User: The surface this binder covers is a mostly helical patch, with adjoining loops, on a putative nucleic acid-binding protein from Alphaproteobacteria.

Target: MTRVPLDSNILIYAEIEPDSEKGIRSADLILRVARDGVLPVQVLGEFLRFVQRRFPNALDEAIRQARLYQSVFITPPTTEAIINRASGLARAHHLQFWDCVVCASSAGAGATALLTEDMQDGRTLDGLRLINPFDAANTKSIDDLLVG

Starting binder: MTVEEVKEKLETALELAERLIEKIEELERELAAESSGVDREDLRRDIEFNKRMLQFIHELIVEYRQFLRERGESV

Modelled complex:
């Protein structure tokens, strides 16, 4: 079974813009990866912080949704080992630190790809292929990844 | 996972299932009252999403109960 981590923007689109093209795509991705999907604790935190800042009236519902995701998904914690691994990635690749935490947590959970809009599509980082799920050119790659 | 951890996860899963059922019922009432074709399709997607999540939660409940029964716990 393939473990596929999701970035916080996927949760945000599904929660905040559910009827938009990206929202519909995000909800579909969430369902396709469920039970084998990976949501690092860092991603849940980023999701809730974004809602807290930008859509505070939606925070209570977002918290309820995050509890659902925590029950359904694999949610690797941010451990000391993950911080150390992320620090190495941040130094070696000159990347934003929290992005490195997401990558390290995802790789530590056994993933080989990460679905994300915000990092360079097609790059390999810490053994993860970074794939923008909102780019139509990646449809086949994502379908192949999620076959199972 | 320990017996106590699974008991906590089961309690959480049962609460989440109840909330999902209530949400689905609310959405179904909204769909019954909605006449716009676009808005009806939006509601149908939301209902389907929540039904799929409920299915996942029900599968977890079954697994947690089996785990506890195998270890002599009443569930």
């Amino acid at each position: 079974m393939t473990r596929v981590p999701l970035d916080s923007n996927i949760l945000i689109y599904a929660e905040i813009e559910p009827d938009s093209e990206k929202g519909i795509r995000s909800a579909d991705l969430i369902l396709r990866v469920a039970r084998d999907g990976v949501l690092p604790v860092q991603v849940l935190g980023e999701f809730l912080r974004f809602v807290q800042r930008r859509f505070p009236n939606a925070l209570d519902e977002a918290i309820r949704q995050a509890r659902l995701y925590q029950s359904v998904f694999i949610t690797p914690p941010t451990t000391e080992a993950i911080i150390n691994r992320a620090s190495g990635l941040a130094r070696a690749h000159h990347l934003q630190f929290w992005d490195c935490v997401v990558c390290a947590s995802s790789a530590g959970a056994g993933a080989t790809a990460l679905l994300t809009e915000d990092m360079q599509d097609g790059r390999t980082l810490d053994g993860l292929r970074l794939i923008n799920p909102f780019d139509a050119a990646n449809t086949k790659s994502i379908d192949d990844l999620l076959v199972g | 996972m320990t017996v106590e951890e699974v008991k906590e996860k089961l309690e959480t899963a049962l609460e989440l299932a109840e909330r999902l059922i209530e949400k689905i019922e609310e959405l179904e009432r909204e769909l019954a009252a909605e006449s716009s074709g676009v808005d009806r399709e939006d509601l149908r997607r939301d209902i389907e999403f929540n039904k799929r999540m409920l299915q996942f939660i029900h599968e977890l409940i079954v697994e947690y109960r089996q785990f506890l029964r195998e270890r002599g716990e009443s569930v």

How do they meet?

Expert: The binder's second helix lies across a hydrophobic stretch including target Ile30, Leu31, Leu68 and Val72, flanked by charged Asp19 and Arg35. Its first helix reaches target Arg67 and Leu68. All structures and effects on binding described here are computed, not measured in an experiment.

User: The first round is L16F/L60G. Binder Leu16 rests against target Arg67 and Leu68, and Leu60 against Arg35. What happens?

Expert: The calculation strongly disfavors the pair and finds no reliable binding pose. Phenylalanine may crowd its site, or glycine may weaken the helix; their effects cannot be separated.

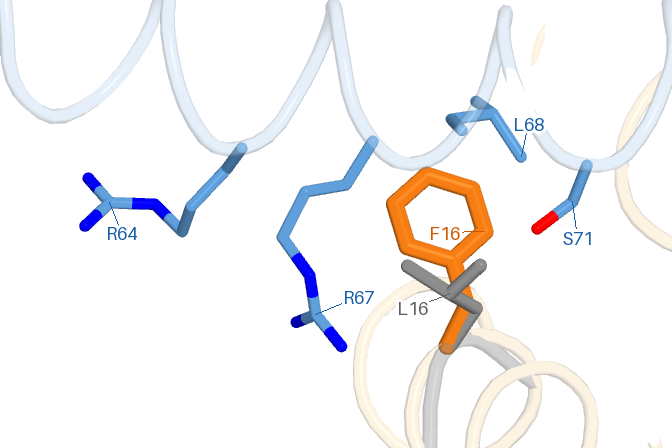
L16F near target Arg64, Arg67, Leu68 and Ser71, overlaid on the parent's pose, with the old side chain gray, the new orange and target residues blue. These views use one predicted model apiece and draw its polar contacts as dashes; some don't hold up in repeat predictions, and the text doesn't count them.

User: What about E63V? Binder Glu63 forms a salt bridge with target Arg35.

Expert: It is heavily disfavored. The binder's placement becomes uncertain, probably because valine cannot supply the negative charge that pairs with the arginine.

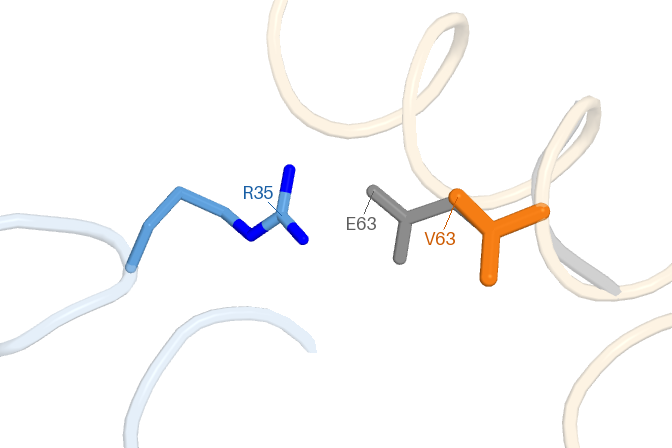
E63V beside target Arg35, overlaid on the parent's pose.

User: And R52V, where the binder's arginine lies against target Leu31?

Expert: The calculation is essentially indifferent, so the parent stays. Valine still touches Leu31, suggesting that this contact needs some hydrocarbon surface but no positive charge.

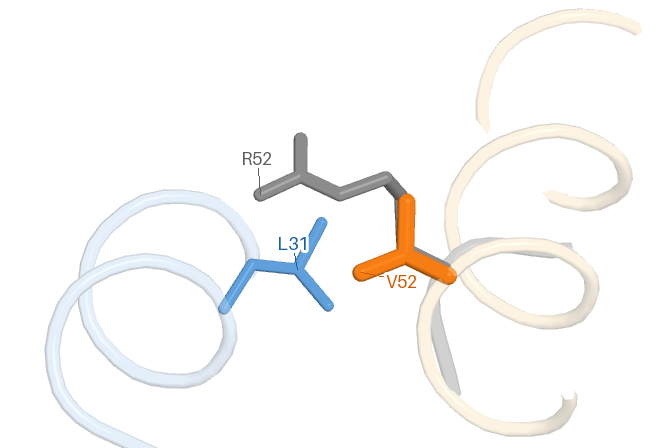
R52V with target Leu31.

User: E63I puts isoleucine in place of the glutamate paired with target Arg35. How does it fare?

Expert: It is strongly disfavored, with no dependable pose. As with valine, hydrophobic bulk seems a poor substitute for the salt bridge.

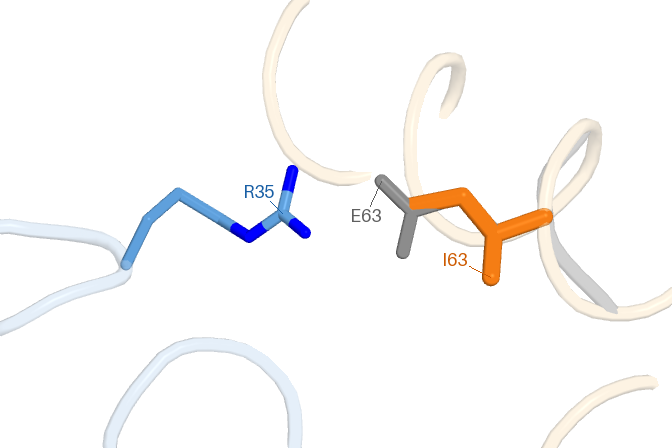
E63I near target Arg35, superimposed on the parent's pose.

User: What does L60M do to the leucine that leans on target Arg35?

Expert: It is neither favored nor disfavored. Methionine touches target Ser71 and Val72 instead, so the flexible side chain appears to trade one contact for others of similar worth.

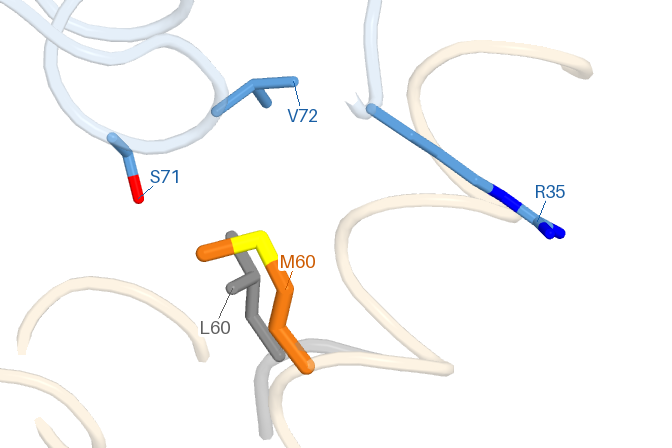
L60M among target Arg35, Ser71 and Val72.

User: Binder Glu59 also makes a salt bridge to target Arg35. What comes of E59Q?

Expert: The calculation disfavors it. Glutamine keeps no lasting contact with the target. Since it has nearly glutamate's shape, the missing charge is the likely cause.

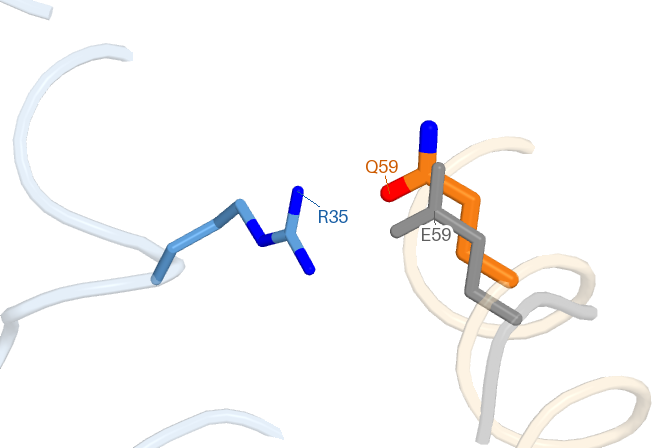
E59Q with target Arg35.

User: L60N makes the leucine beside target Arg35 polar. What is the result?

Expert: The prediction hardly moves, and leucine stays. Asparagine hydrogen-bonds to Arg35 and to the backbone of target Ser71, which may compensate for lost packing. This position seems to accept either chemistry.

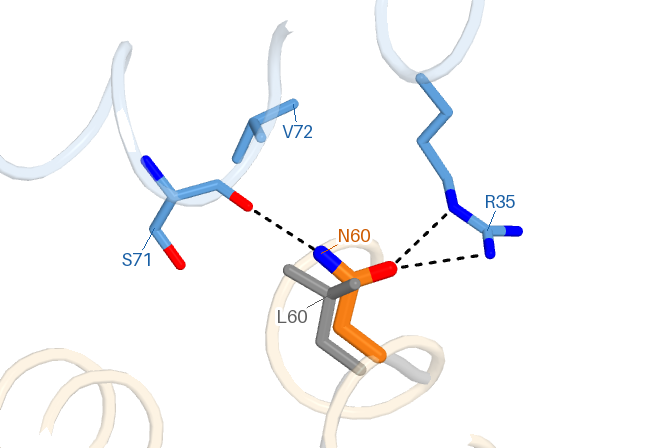
L60N with target Arg35, Ser71 and Val72.

User: Binder Tyr64 only grazes target Ser71. How about Y64W?

Expert: That change is disfavored. Tryptophan also just brushes Ser71, so the contacts do not explain the drop.

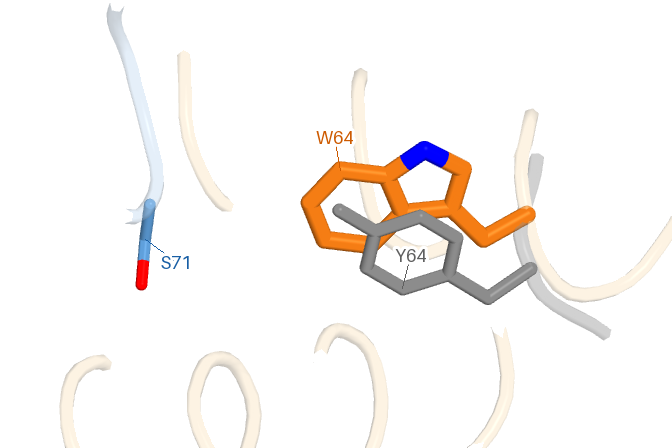
Y64W beside target Ser71.

User: Next is F49I. Binder Phe49 sits against target Ala27, Ile30 and Leu31.

Expert: The calculation disfavors it sharply and cannot place the binder with confidence. Isoleucine is hydrophobic too, but its shorter, branched shape probably cannot cover this patch as the flat ring does.

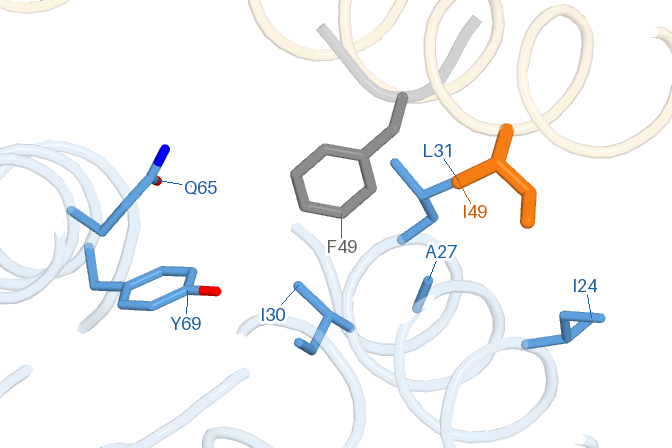
F49I with target Ile24, Ala27, Ile30, Leu31, Gln65 and Tyr69.

User: What about R45Q/R52V? Binder Arg45 forms a salt bridge with target Asp19 and touches Ile24, while Arg52 contacts Leu31.

Expert: Together they are strongly disfavored, and no trustworthy pose emerges. R52V alone is neutral, so suspicion falls on losing the Arg45 salt bridge, though a combined effect is possible.

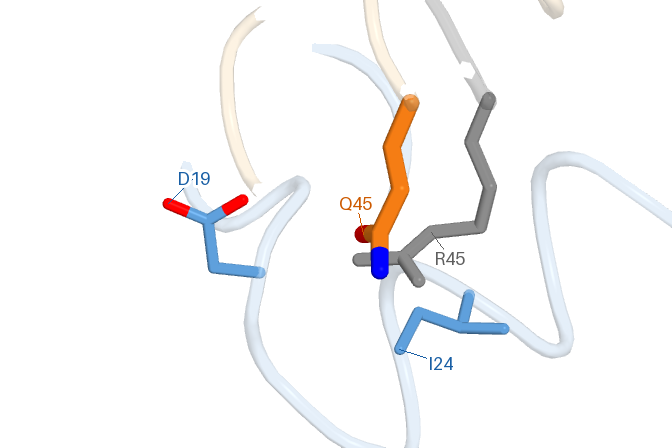
R45Q near target Asp19 and Ile24.

User: R45K/F56Y alters that arginine, the partner of target Asp19, and binder Phe56, which meets target Ala34, Arg35 and Val72. Where does that lead?

Expert: To a heavily disfavored design whose docking is uncertain. Lysine keeps the charge but may miss arginine's reach and hydrogen-bond geometry, while tyrosine may push a hydroxyl into a nonpolar contact. Either could be responsible.

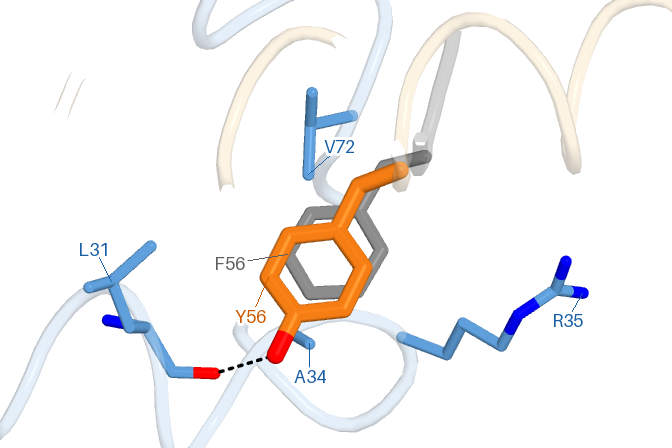
F56Y with target Leu31, Ala34, Arg35 and Val72.

User: And R52W, at the binder's contact with target Leu31?

Expert: Tryptophan is strongly disfavored there, leaving no convincing pose. With both flexible arginine and small valine accommodated, the large rigid ring probably lacks room.

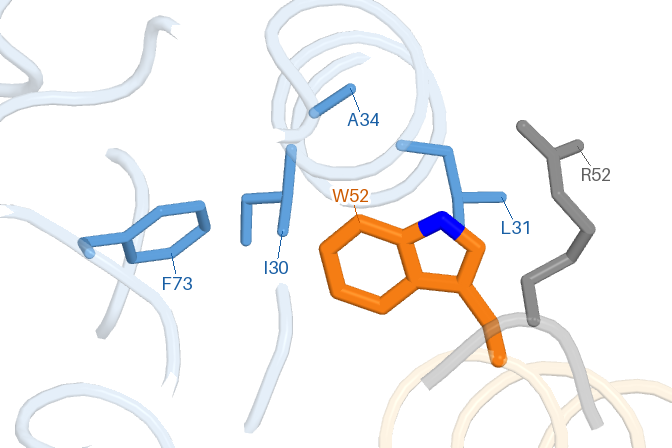
R52W near target Ile30, Leu31, Ala34 and Phe73.

User: Binder Arg19, on the first helix, has no persistent contact with the target. What does R19W do?

Expert: The calculation favors it, and this design becomes the parent. Trp19 lies against target Arg64 and Gln65, whose long side chains plausibly give the ring a surface to cover. Removing a positive charge near target arginines may also help. Elsewhere, binder Leu60 gains contact with target Ser71, and Phe56 loses Val72.

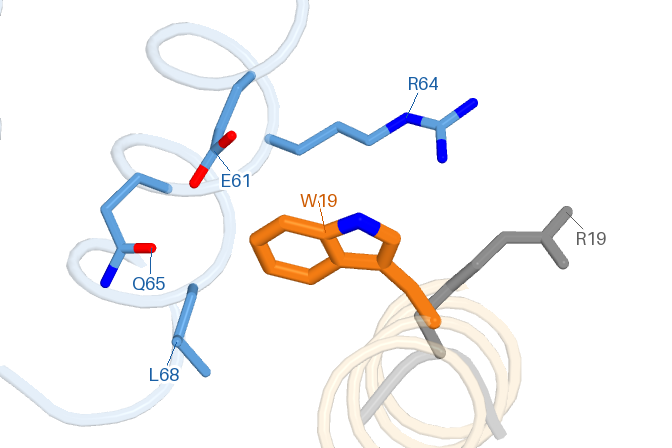
R19W with target Glu61, Arg64, Gln65 and Leu68.

User: On that parent, what about M53L? Binder Met53 nestles against target Leu31 and Leu68.

Expert: There is no clear preference, so methionine remains. Leucine touches the same residues, suggesting either aliphatic side chain serves. Binder Trp19 also reaches target Glu61, while binder Asp46 comes near the like-charged target Asp19.

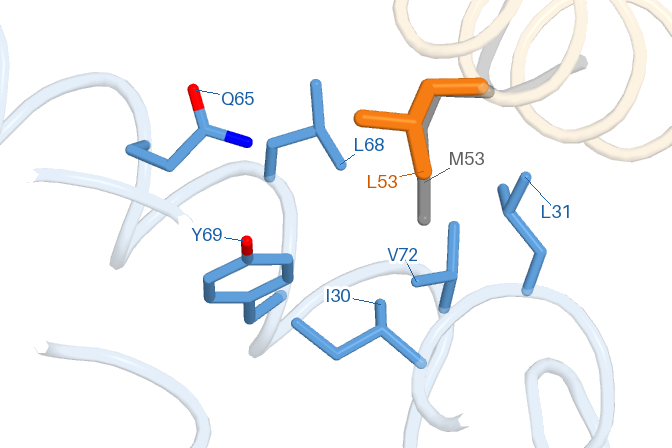
M53L amid target Ile30, Leu31, Gln65, Leu68, Tyr69 and Val72.

User: Now K23Y/F49W. Binder Lys23 has a salt bridge to target Glu61, and Phe49 covers Ala27, Ile30 and Leu31.

Expert: This pair is sharply disfavored by the calculation, with no reliable placement. Tyrosine gives up a charge pair, and tryptophan may overfill a site suited to phenylalanine, but neither can be singled out.

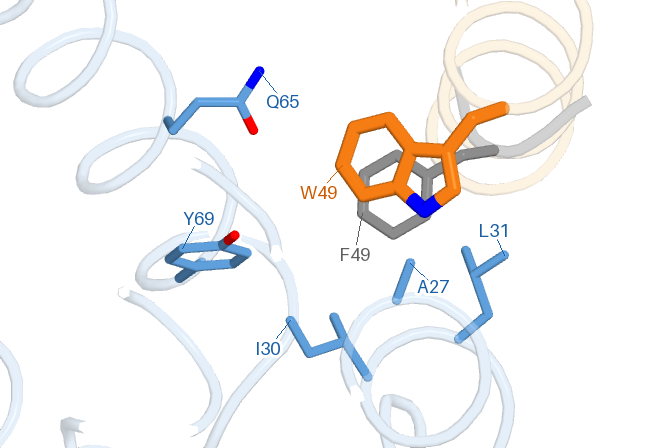
F49W with target Ala27, Ile30, Leu31, Gln65 and Tyr69.

User: How does D46H/F56I fare? Binder Asp46 holds no stable target contact, and Phe56 now touches target Ala34 and Arg35.

Expert: It is favored, and both changes pass into the new parent. His46 rests on target Pro18 and hydrogen-bonds to Asp19, while Ile56 contacts Arg35 and Val72. Binder Lys23 gains a hydrogen bond to target Gln65, and Leu60 loses Ser71. Replacing an acid near Asp19 with a hydrogen-bond partner could help, as could isoleucine's fit, so the credit cannot be divided.

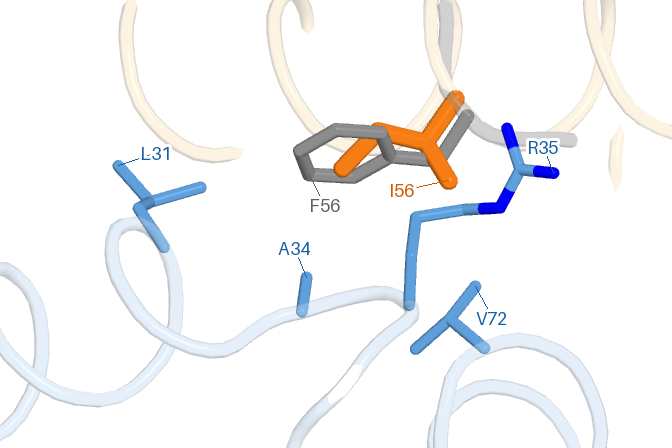
F56I with target Leu31, Ala34, Arg35 and Val72.

User: What about W19R/E63Y? Binder Trp19 currently covers target Arg64, Gln65 and Leu68, and Glu63 pairs with Arg35.

Expert: The calculation disfavors this by a wide margin. Binder Arg19 sits near target Arg67, positive against positive, Tyr63 finds no lasting partner, and Lys23 loses its hydrogen bond to Gln65. Earlier single changes at these positions suggest that both contribute.

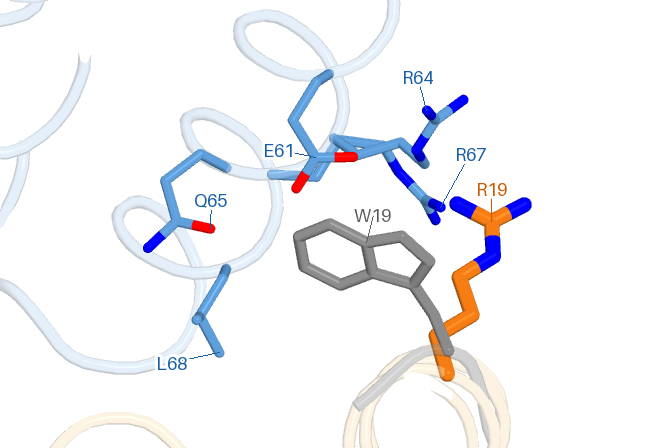
W19R with target Glu61, Arg64, Gln65, Arg67 and Leu68.

User: Binder Asp42 touches target Asp19 despite their matching charges. What happens with D42N?

Expert: It comes out about even, and the parent stays. Asparagine keeps the contact and adds a hydrogen bond to Asp19, while binder Leu60 loses contact with target Val72. These may offset each other, or the repulsion may cost little.

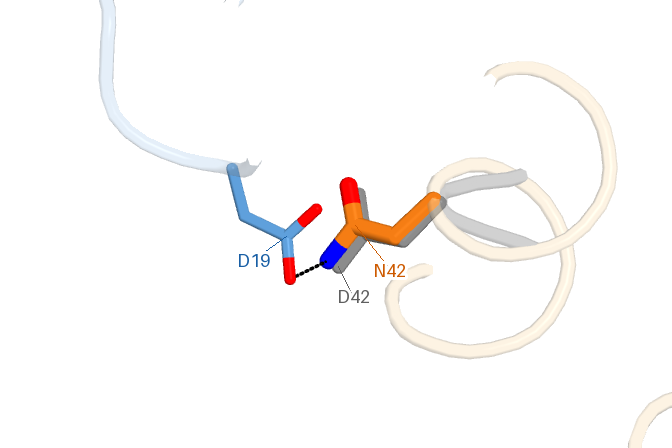
D42N beside target Asp19.

User: Which design is best overall?

Expert: The one carrying R19W/D46H/F56I. The calculation strongly favors it over the start and predicts its interface with confidence.

Final binder: MTVEEVKEKLETALELAEWLIEKIEELERELAAESSGVDREDLRRHIEFNKRMLQIIHELIVEYRQFLRERGESV

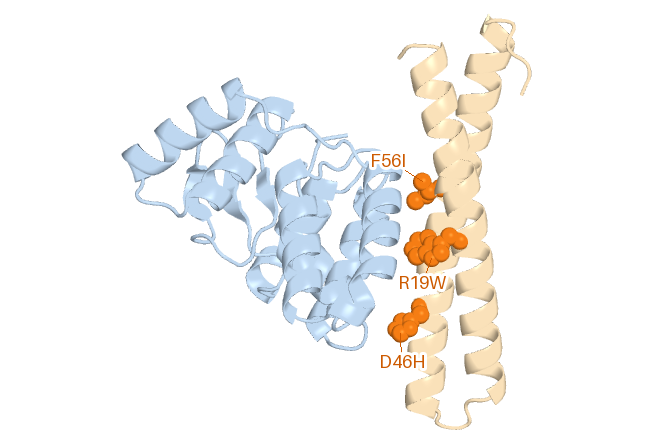
The whole final complex, with the target pale blue, the binder pale orange and side chains that differ from the start as orange spheres.

User: So what does this target want from a binder?

Expert: The predictions favor a hydrophobic center with matched charges around it. In the center, binder Phe49 covers target Ala27, Ile30 and Leu31, while methionine or leucine at 53, Ile56 and Ile57 continue the nonpolar surface toward Leu68 and Val72. On the first helix, Leu16 and Leu20 meet target Leu68, and tryptophan is preferred to arginine at 19, against Arg64 and Gln65.

Around the edges, they favor glutamates at binder positions 59 and 63 facing target Arg35. The best design also keeps Arg45 and His46 against target Asp19, and Lys23 against Glu61, though these are only varied in pairs. There is latitude for asparagine at binder position 42, valine at 52, and methionine or asparagine at 60.

The predictions argue against neutralizing either glutamate at target Arg35, swapping binder Phe49 for isoleucine, or putting tryptophan at 52 or 64. Added bulk appears to pay only where it finds target surface to cover and room to fit.